# Mutating a nanobody against a Pseudidiomarina salinarum protein

The starting design is a 112-residue nanobody modelled against an SRCR domain-containing protein from Pseudidiomarina salinarum, possibly just one domain of it.

Target: MNGRGYQLSLRPWRWTQLPATVWGVDSDTAVWVQLDDLDQCGWRTEAPILMTPWCAVFRVSNGGAQRRWLWFWRAWMSESDYRRLSRLLCLWREHR

Starting nanobody: EVQLVESGGGLVQAGGSLRLSCVASGIISYDYAMAWYRQPPGNERDWVATIYRESTFYADSVKGRFTVSRDNAKNTLYLQMNSLEPEDTATYYCWDNYNKIWGQGTLVTVSS

Modelled complex:
Amino acid sequence: MNGRGYQLSLRPWRWTQLPATVWGVDSDTAVWVQLDDLDQCGWRTEAPILMTPWCAVFRVSNGGAQRRWLWFWRAWMSESDYRRLSRLLCLWREHR
Amino acid sequence: EVQLVESGGGLVQAGGSLRLSCVASGIISYDYAMAWYRQPPGNERDWVATIYRESTFYADSVKGRFTVSRDNAKNTLYLQMNSLEPEDTATYYCWDNYNKIWGQGTLVTVSS
């Protein structure tokens, strides 16, 4: 297997009182797992993938037929994490 | 009823290796993650590694030293631990996200 697992952290500004989250993602399968949660089901990336200068928003689904939107704000991520996210999403979007 | 049984823990010197096993006695789903956690003496459980299908994820403290894998035919989750350090001393627990169950744990002690 030639997949790469990356770990991305989202750290909202403290005044929002939103919790930090940590996500694992496999570059080959485009599957996400929220690592800071015991409910670690796999979320596969699906279209549409929307990217702006301020955030990335995309749809994910699991094997239980559940779908939801993931919303990754650039301001809540390190520069390196956001660059990695952006490159992965661009590659996956081009294969749509 | 599904149960998880960990094994393979023990005493090992720093720099050594151990392989932990977690055998499930019932139905597990490969569309759900399984994970290893550890609880050092007097501390909270910490996440160690997660496997979901072919994807693996690791805590920064163990990346490059530990490898998680699973054998679907044997319903077994493995954790290969290399280059062990005294800070790796803990009770290691297997977690099955499908059934929301923990194993009973296996103690790993790393001496200097």

Numbering runs sequentially along each chain, without an antibody scheme. The nanobody's CDR2 lies on the target's strands, while CDR1, CDR3 and part of the framework meet the target loop from Leu35 to Gly42.

All structures here, and all judgements of whether binding rises, falls or holds, are computed rather than measured. Each variant mutates the baseline, the best design so far, and is compared with it.

## 1. Is N97K predicted to bind more strongly or more weakly?

Far more weakly. Binder Asn97, in CDR3, hydrogen-bonds to target Asp39 and the backbone of target Gln40. With lysine, no reliable pose emerges. Despite the acidic neighbour, a long, charged side chain probably fits poorly here.

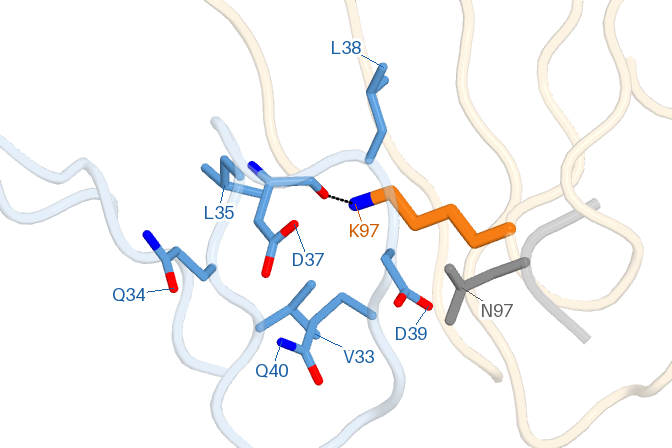
N97K near target Asp39 and Gln40, with the old side chain gray, the new one orange and target residues blue. Throughout, dashed lines are the polar contacts of just the one model drawn; the text follows the consensus of the predictions, so the two can differ.

## 2. How does D31S/T50S/N97L affect the computed favourability of binding?

It goes down. In CDR1, binder Ser31 gives up aspartate's faint touch on target Gly42. In CDR2, Ser50 keeps threonine's hydrogen bond to target Gln40 but loses its packing. Binder Leu97 rests against target Asp39, Gln40 and Cys41 without asparagine's hydrogen bonds, and binder Lys100 loses its salt bridge to Asp39. The lost polar contacts may matter, but no mutation is isolated.

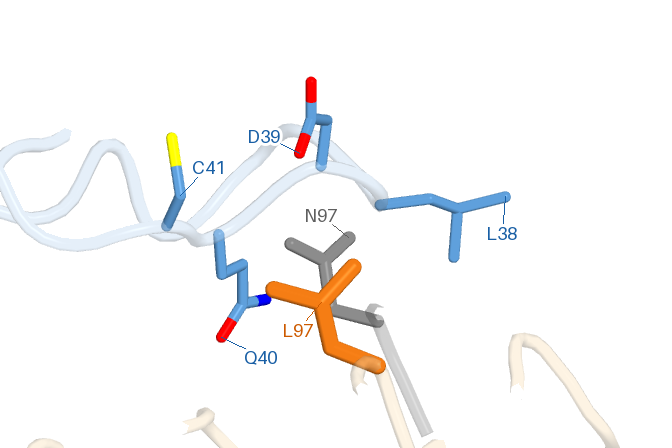
N97L beside target Asp39, Gln40 and Cys41.

## 3. True or false: A33G/E54G/K100Y costs predicted binding?

True, and heavily; no dependable complex is found. Binder Ala33, in CDR1, packs against target Gln40, and their backbones hydrogen-bond. Binder Glu54, in CDR2, has no lasting contact, while Lys100, in CDR3, pairs with target Asp39. Glycine may loosen CDR1 and tyrosine cannot form the salt bridge, but the effects cannot be separated.

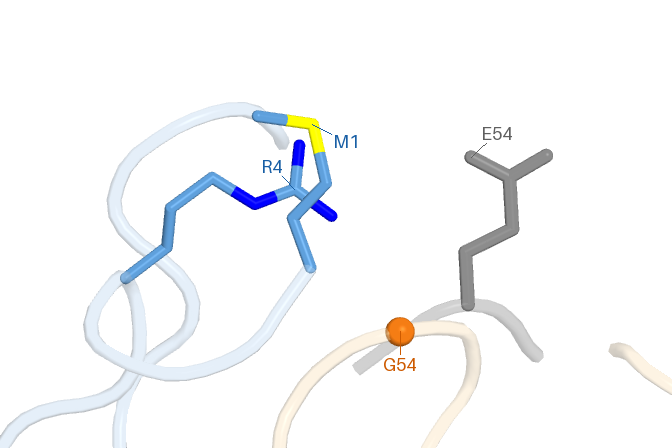
E54G with target Met1 and Arg4.

## 4. What verdict does F57A earn for predicted binding?

Very unfavourable. Binder Phe57, in CDR2, covers target Gly5, Gly24, Val25, Val33 and Leu35, and alanine leaves the pose uncertain. Glycines expose a flat stretch of backbone that a ring can lie on, which a methyl group presumably cannot cover.

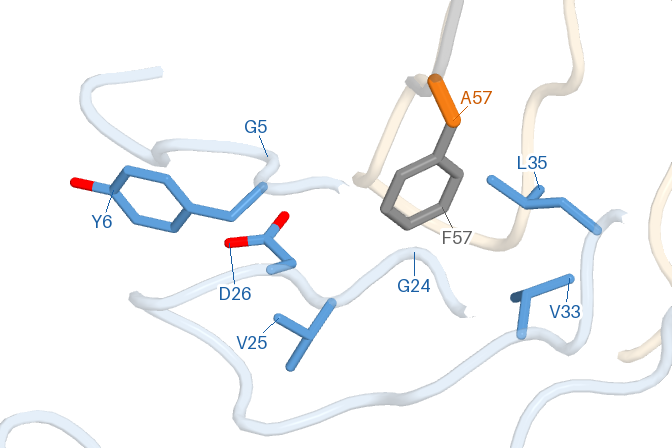
F57A laid onto the baseline pose, near target Gly5, Gly24 and Leu35.

## 5. Could you say whether A35R is favourable for modelled binding?

It is strongly unfavourable. Binder Ala35, at the end of CDR1, only grazes target Gln40, and arginine yields no convincing arrangement. A lightly touching residue may still have little room to grow.

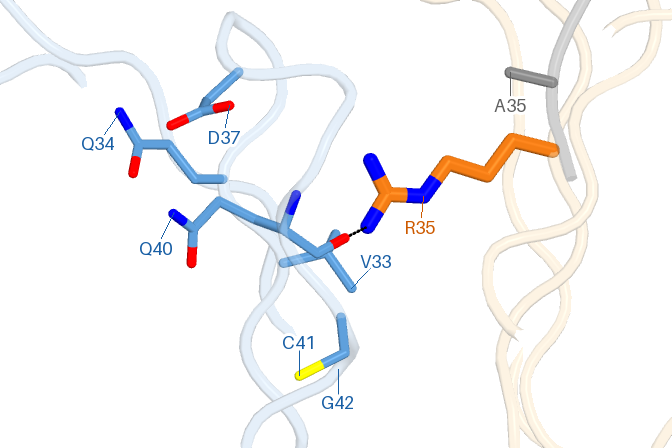
A35R near target Asp37 and Gln40.

## 6. Does S55L favour or disfavour predicted binding?

Neither, it seems, so the starting design remains the baseline. Binder Ser55, in CDR2, hydrogen-bonds to target Asp26 and packs against it. Leucine keeps only the packing, and binder Phe57 loses touch with target Val25. In this pose, the hydrogen bond appears replaceable.

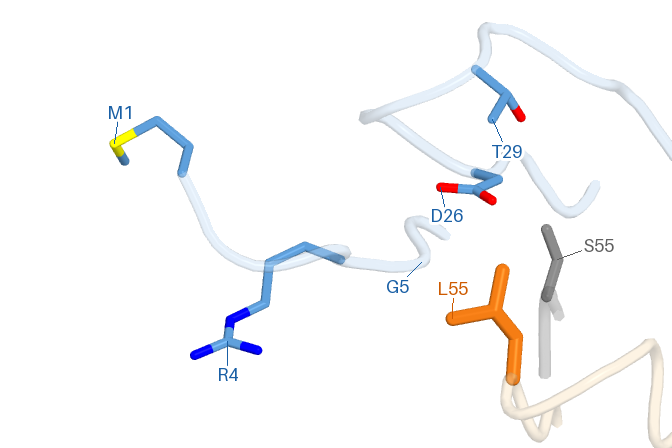
S55L beside target Asp26.

## 7. Is A33Y expected to be a stronger or weaker binder?

Stronger, and it becomes the baseline. Binder Tyr33 trades alanine's contacts with target Gln40 for packing on target Val31, Val33 and Gly42. Covering these valines with a large, mostly nonpolar side chain plausibly explains the gain.

The pose also shifts. Binder Tyr52 leaves target Val33 and Gly42 for Asp26, binder Arg53 reaches target Thr29, and binder Trp95 loses its hydrogen bond to the backbone of target Leu38.

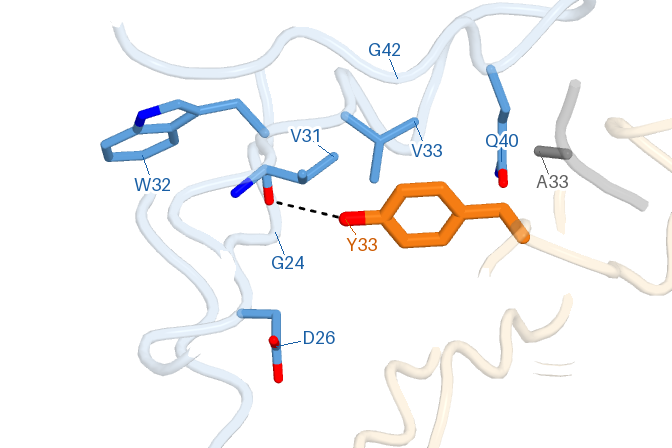
A33Y with target Val31, Val33, Gln40 and Gly42.

## 8. What does E54D/F57Y/Y58F do to the computed favourability of binding?

It lowers it. Within CDR2, binder residue 54 still brushes target Asn2, and residue 58 keeps its backbone hydrogen bond to target Gln7. Binder Tyr57 gains a hydrogen bond to the backbone of target Val25 but no longer packs on Val25 or Gln7. Binder Ser55 also loses its bond to target Asp26. The added hydroxyl may disturb the fit, though it is not tested alone.

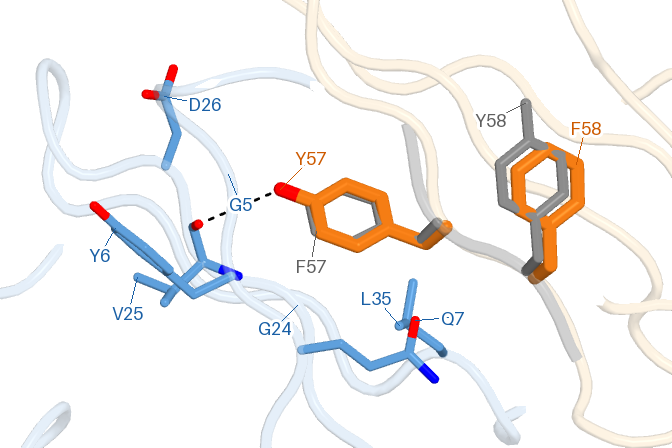
F57Y and Y58F with target Tyr6, Gln7 and Val25.

## 9. True or false: Y52H/E54L/S55F reduces modelled binding?

True, by a wide margin, and the binder cannot be placed with confidence. In the baseline, binder Tyr52 packs on target Asp26, Ser55 hydrogen-bonds to it, and Glu54 skims target Asn2. Changing both partners of Asp26 together may be too disruptive.

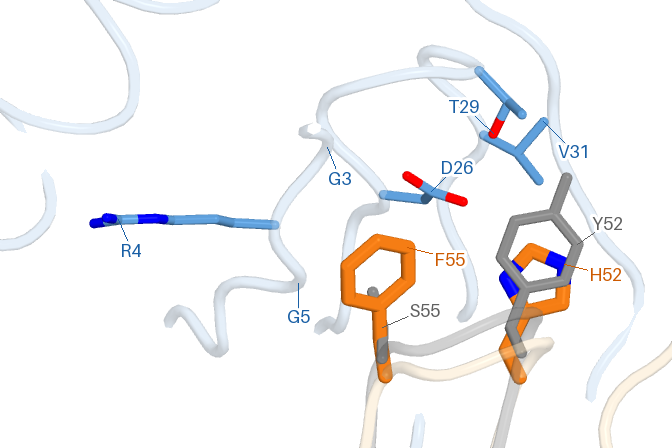
S55F and Y52H around target Asp26.

## 10. What is the verdict on S55V for predicted binding?

Sharply unfavourable, with no trustworthy pose. Valine cannot supply binder Ser55's hydrogen bond to target Asp26, but neither could the leucine tolerated earlier. The bond may matter more since the pose shifted, or valine's branching near the backbone may strain this turn.

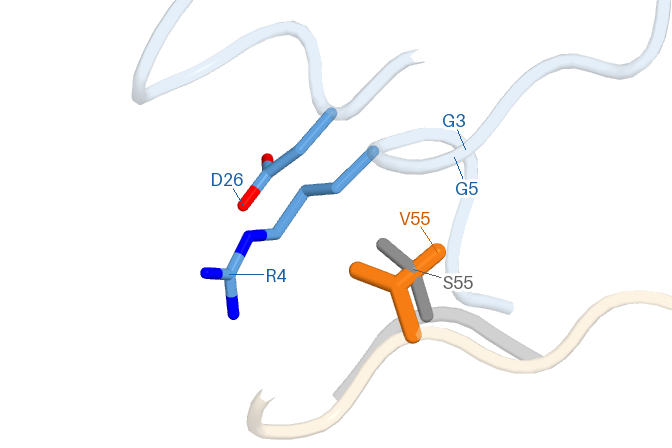
S55V near target Gly5 and Asp26.

## 11. Would F57V/W95F/N97M be a favourable change for computed binding?

No, it is very unfavourable, and no clear binding mode emerges. The variant removes binder Phe57's ring from the target's strands and Asn97's hydrogen bond to the backbone of target Gln40. It also shrinks binder Trp95, a CDR3 residue that lightly touches target Leu38, Asp39 and Gln40. Given F57A, the missing ring is a likely contributor.

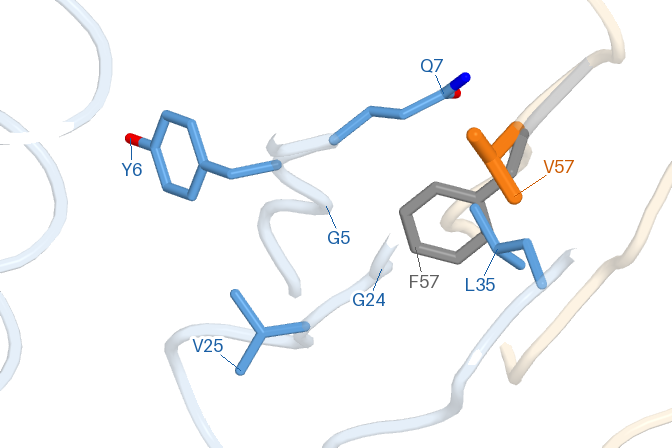
F57V laid onto the baseline pose, near target Gly5, Gly24 and Val25.

## 12. Is Y33F/E54G/N97S predicted to favour or disfavour binding?

It favours binding, and all three mutations carry forward. Binder Phe33 keeps tyrosine's packing and adds target Cys41, while Gly54 still just brushes target Asn2. Binder Ser97 only grazes target Gln40 and Cys41, and binder Trp95 takes over the hydrogen bond to Gln40's backbone. A less polar residue 33 and a smaller residue 97 may both help, but credit cannot be assigned.

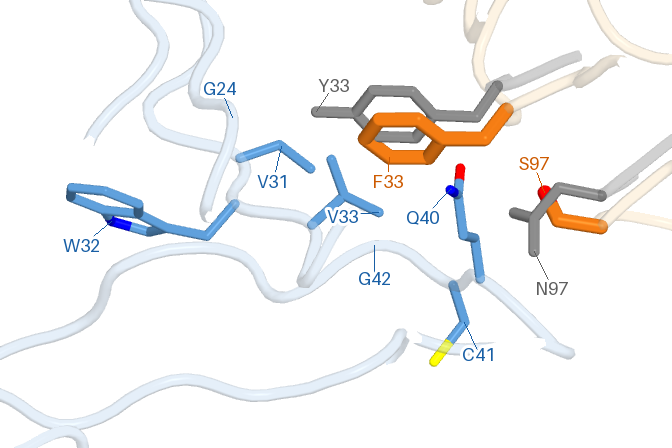
Y33F and N97S with target Val31, Val33, Gln40 and Cys41.

## 13. Does F57K make a stronger or weaker predicted binder?

A much weaker one, whose placement is unresolved. Binder Phe57 lies across target Gly5, Tyr6, Gly24, Val25 and Leu35. Lysine has the length but no flat face, and burying its charge on this largely nonpolar patch is probably costly.

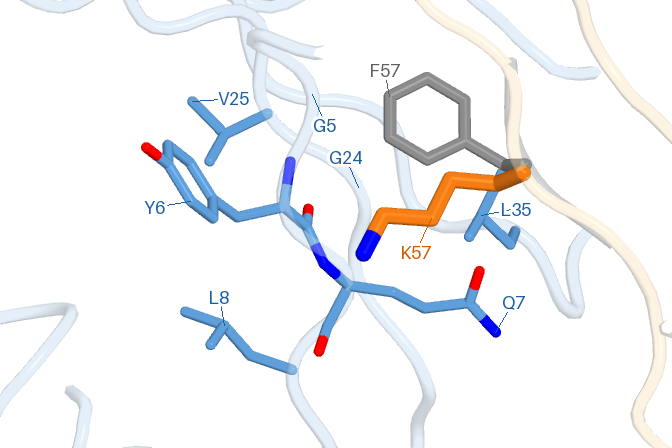
F57K laid onto the baseline pose, near target Tyr6, Gly24 and Leu35.

## 14. How does the computed favourability of binding respond to F33H?

It falls steeply. Of phenylalanine's packing, binder His33 keeps only target Val33, though it hydrogen-bonds to the backbone of target Gln40. Binder Lys100 regains its salt bridge to target Asp39. However, binder Tyr37 and Thr50 stop packing on Gln40, and Tyr37 loses a hydrogen bond to the backbone of target Leu38. A polar ring seems ill suited to this hydrophobic site.

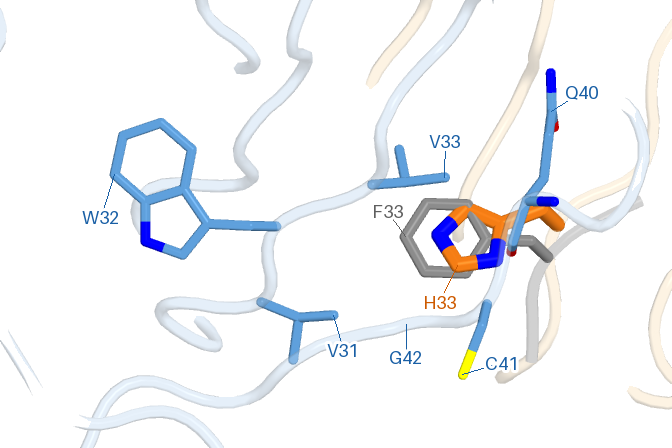
F33H with target Val31, Val33 and Gln40.

## 15. True or false: S97W gives up some predicted binding?

True. Binder Trp97 packs on target Gln40, Cys41 and Gly42, where serine makes only glancing contact. The added contacts do not explain the decline, although bulk may be unwelcome here, as N97K also suggests.

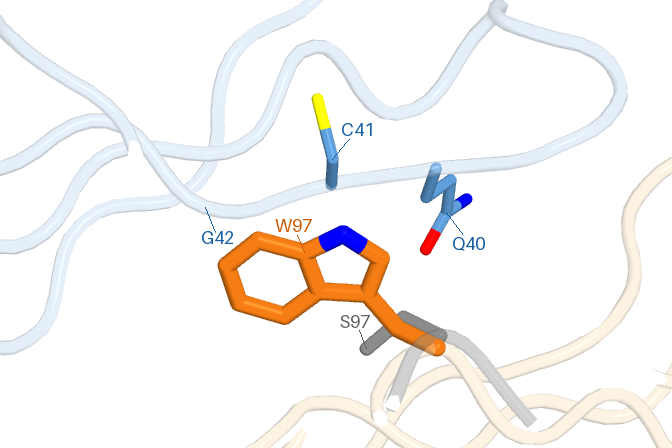
S97W beside target Gln40, Cys41 and Gly42.

## 16. What verdict does F33I receive for modelled binding?

Favourable, and it becomes the baseline. Binder Ile33 keeps target Val33 and Cys41 but releases Val31 and Gly42. Binder Tyr52 gains a hydrogen bond to target Thr29, Lys100 pairs with target Asp39, and Ser97 replaces Trp95 in bonding to the backbone of target Gln40. Binder Thr50 loses its packing on Gln40. A compact hydrophobic side chain may cover enough while letting its neighbours settle.

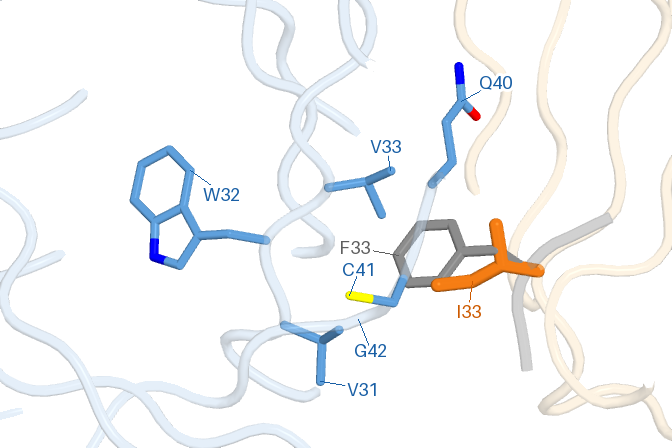
F33I with target Val31, Val33 and Cys41.

## What this target wants

The best design overall is A33I/E54G/N97S. Its modelled interface is confident, and its predicted binding is far better than the starting design's.

Final nanobody: EVQLVESGGGLVQAGGSLRLSCVASGIISYDYIMAWYRQPPGNERDWVATIYRGSTFYADSVKGRFTVSRDNAKNTLYLQMNSLEPEDTATYYCWDSYNKIWGQGTLVTVSS

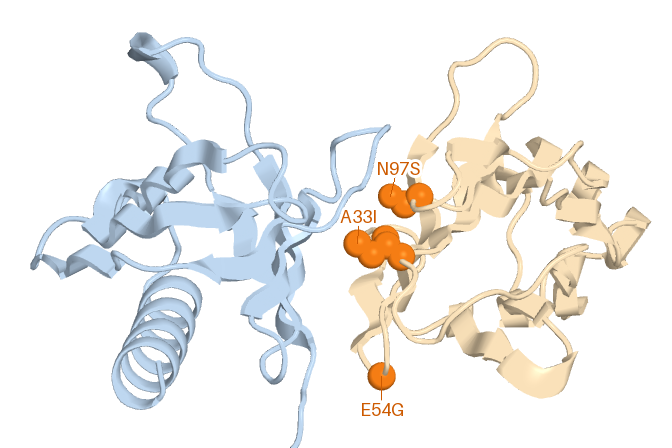
The final complex, with the target pale blue, the binder pale orange and side chains that differ from the start as orange spheres.

The predictions favour two hydrophobic anchors on the binder: phenylalanine at 57, over the target's Gly5 and Gly24 strands, and a sizeable nonpolar residue at 33, against target Val33 and Cys41. Isoleucine does best there among those tried.

Polar contacts surround these anchors. Binder Ser55 bonds to target Asp26, Tyr52 to Thr29, and Tyr58's backbone to Gln7. Binder Arg53 and Lys100 pair with target Asp28 and Asp39. Binder Tyr37, Thr50 and Ser97 hold target Gln40, while framework Tyr37 and Trp47 cover target Leu38 and Leu35. Most of these are not tested individually.

The predictions also favour a small polar residue at binder position 97. They argue against long or bulky side chains there, arginine at 35, histidine at 33, valine at 55, and small or charged replacements for Phe57.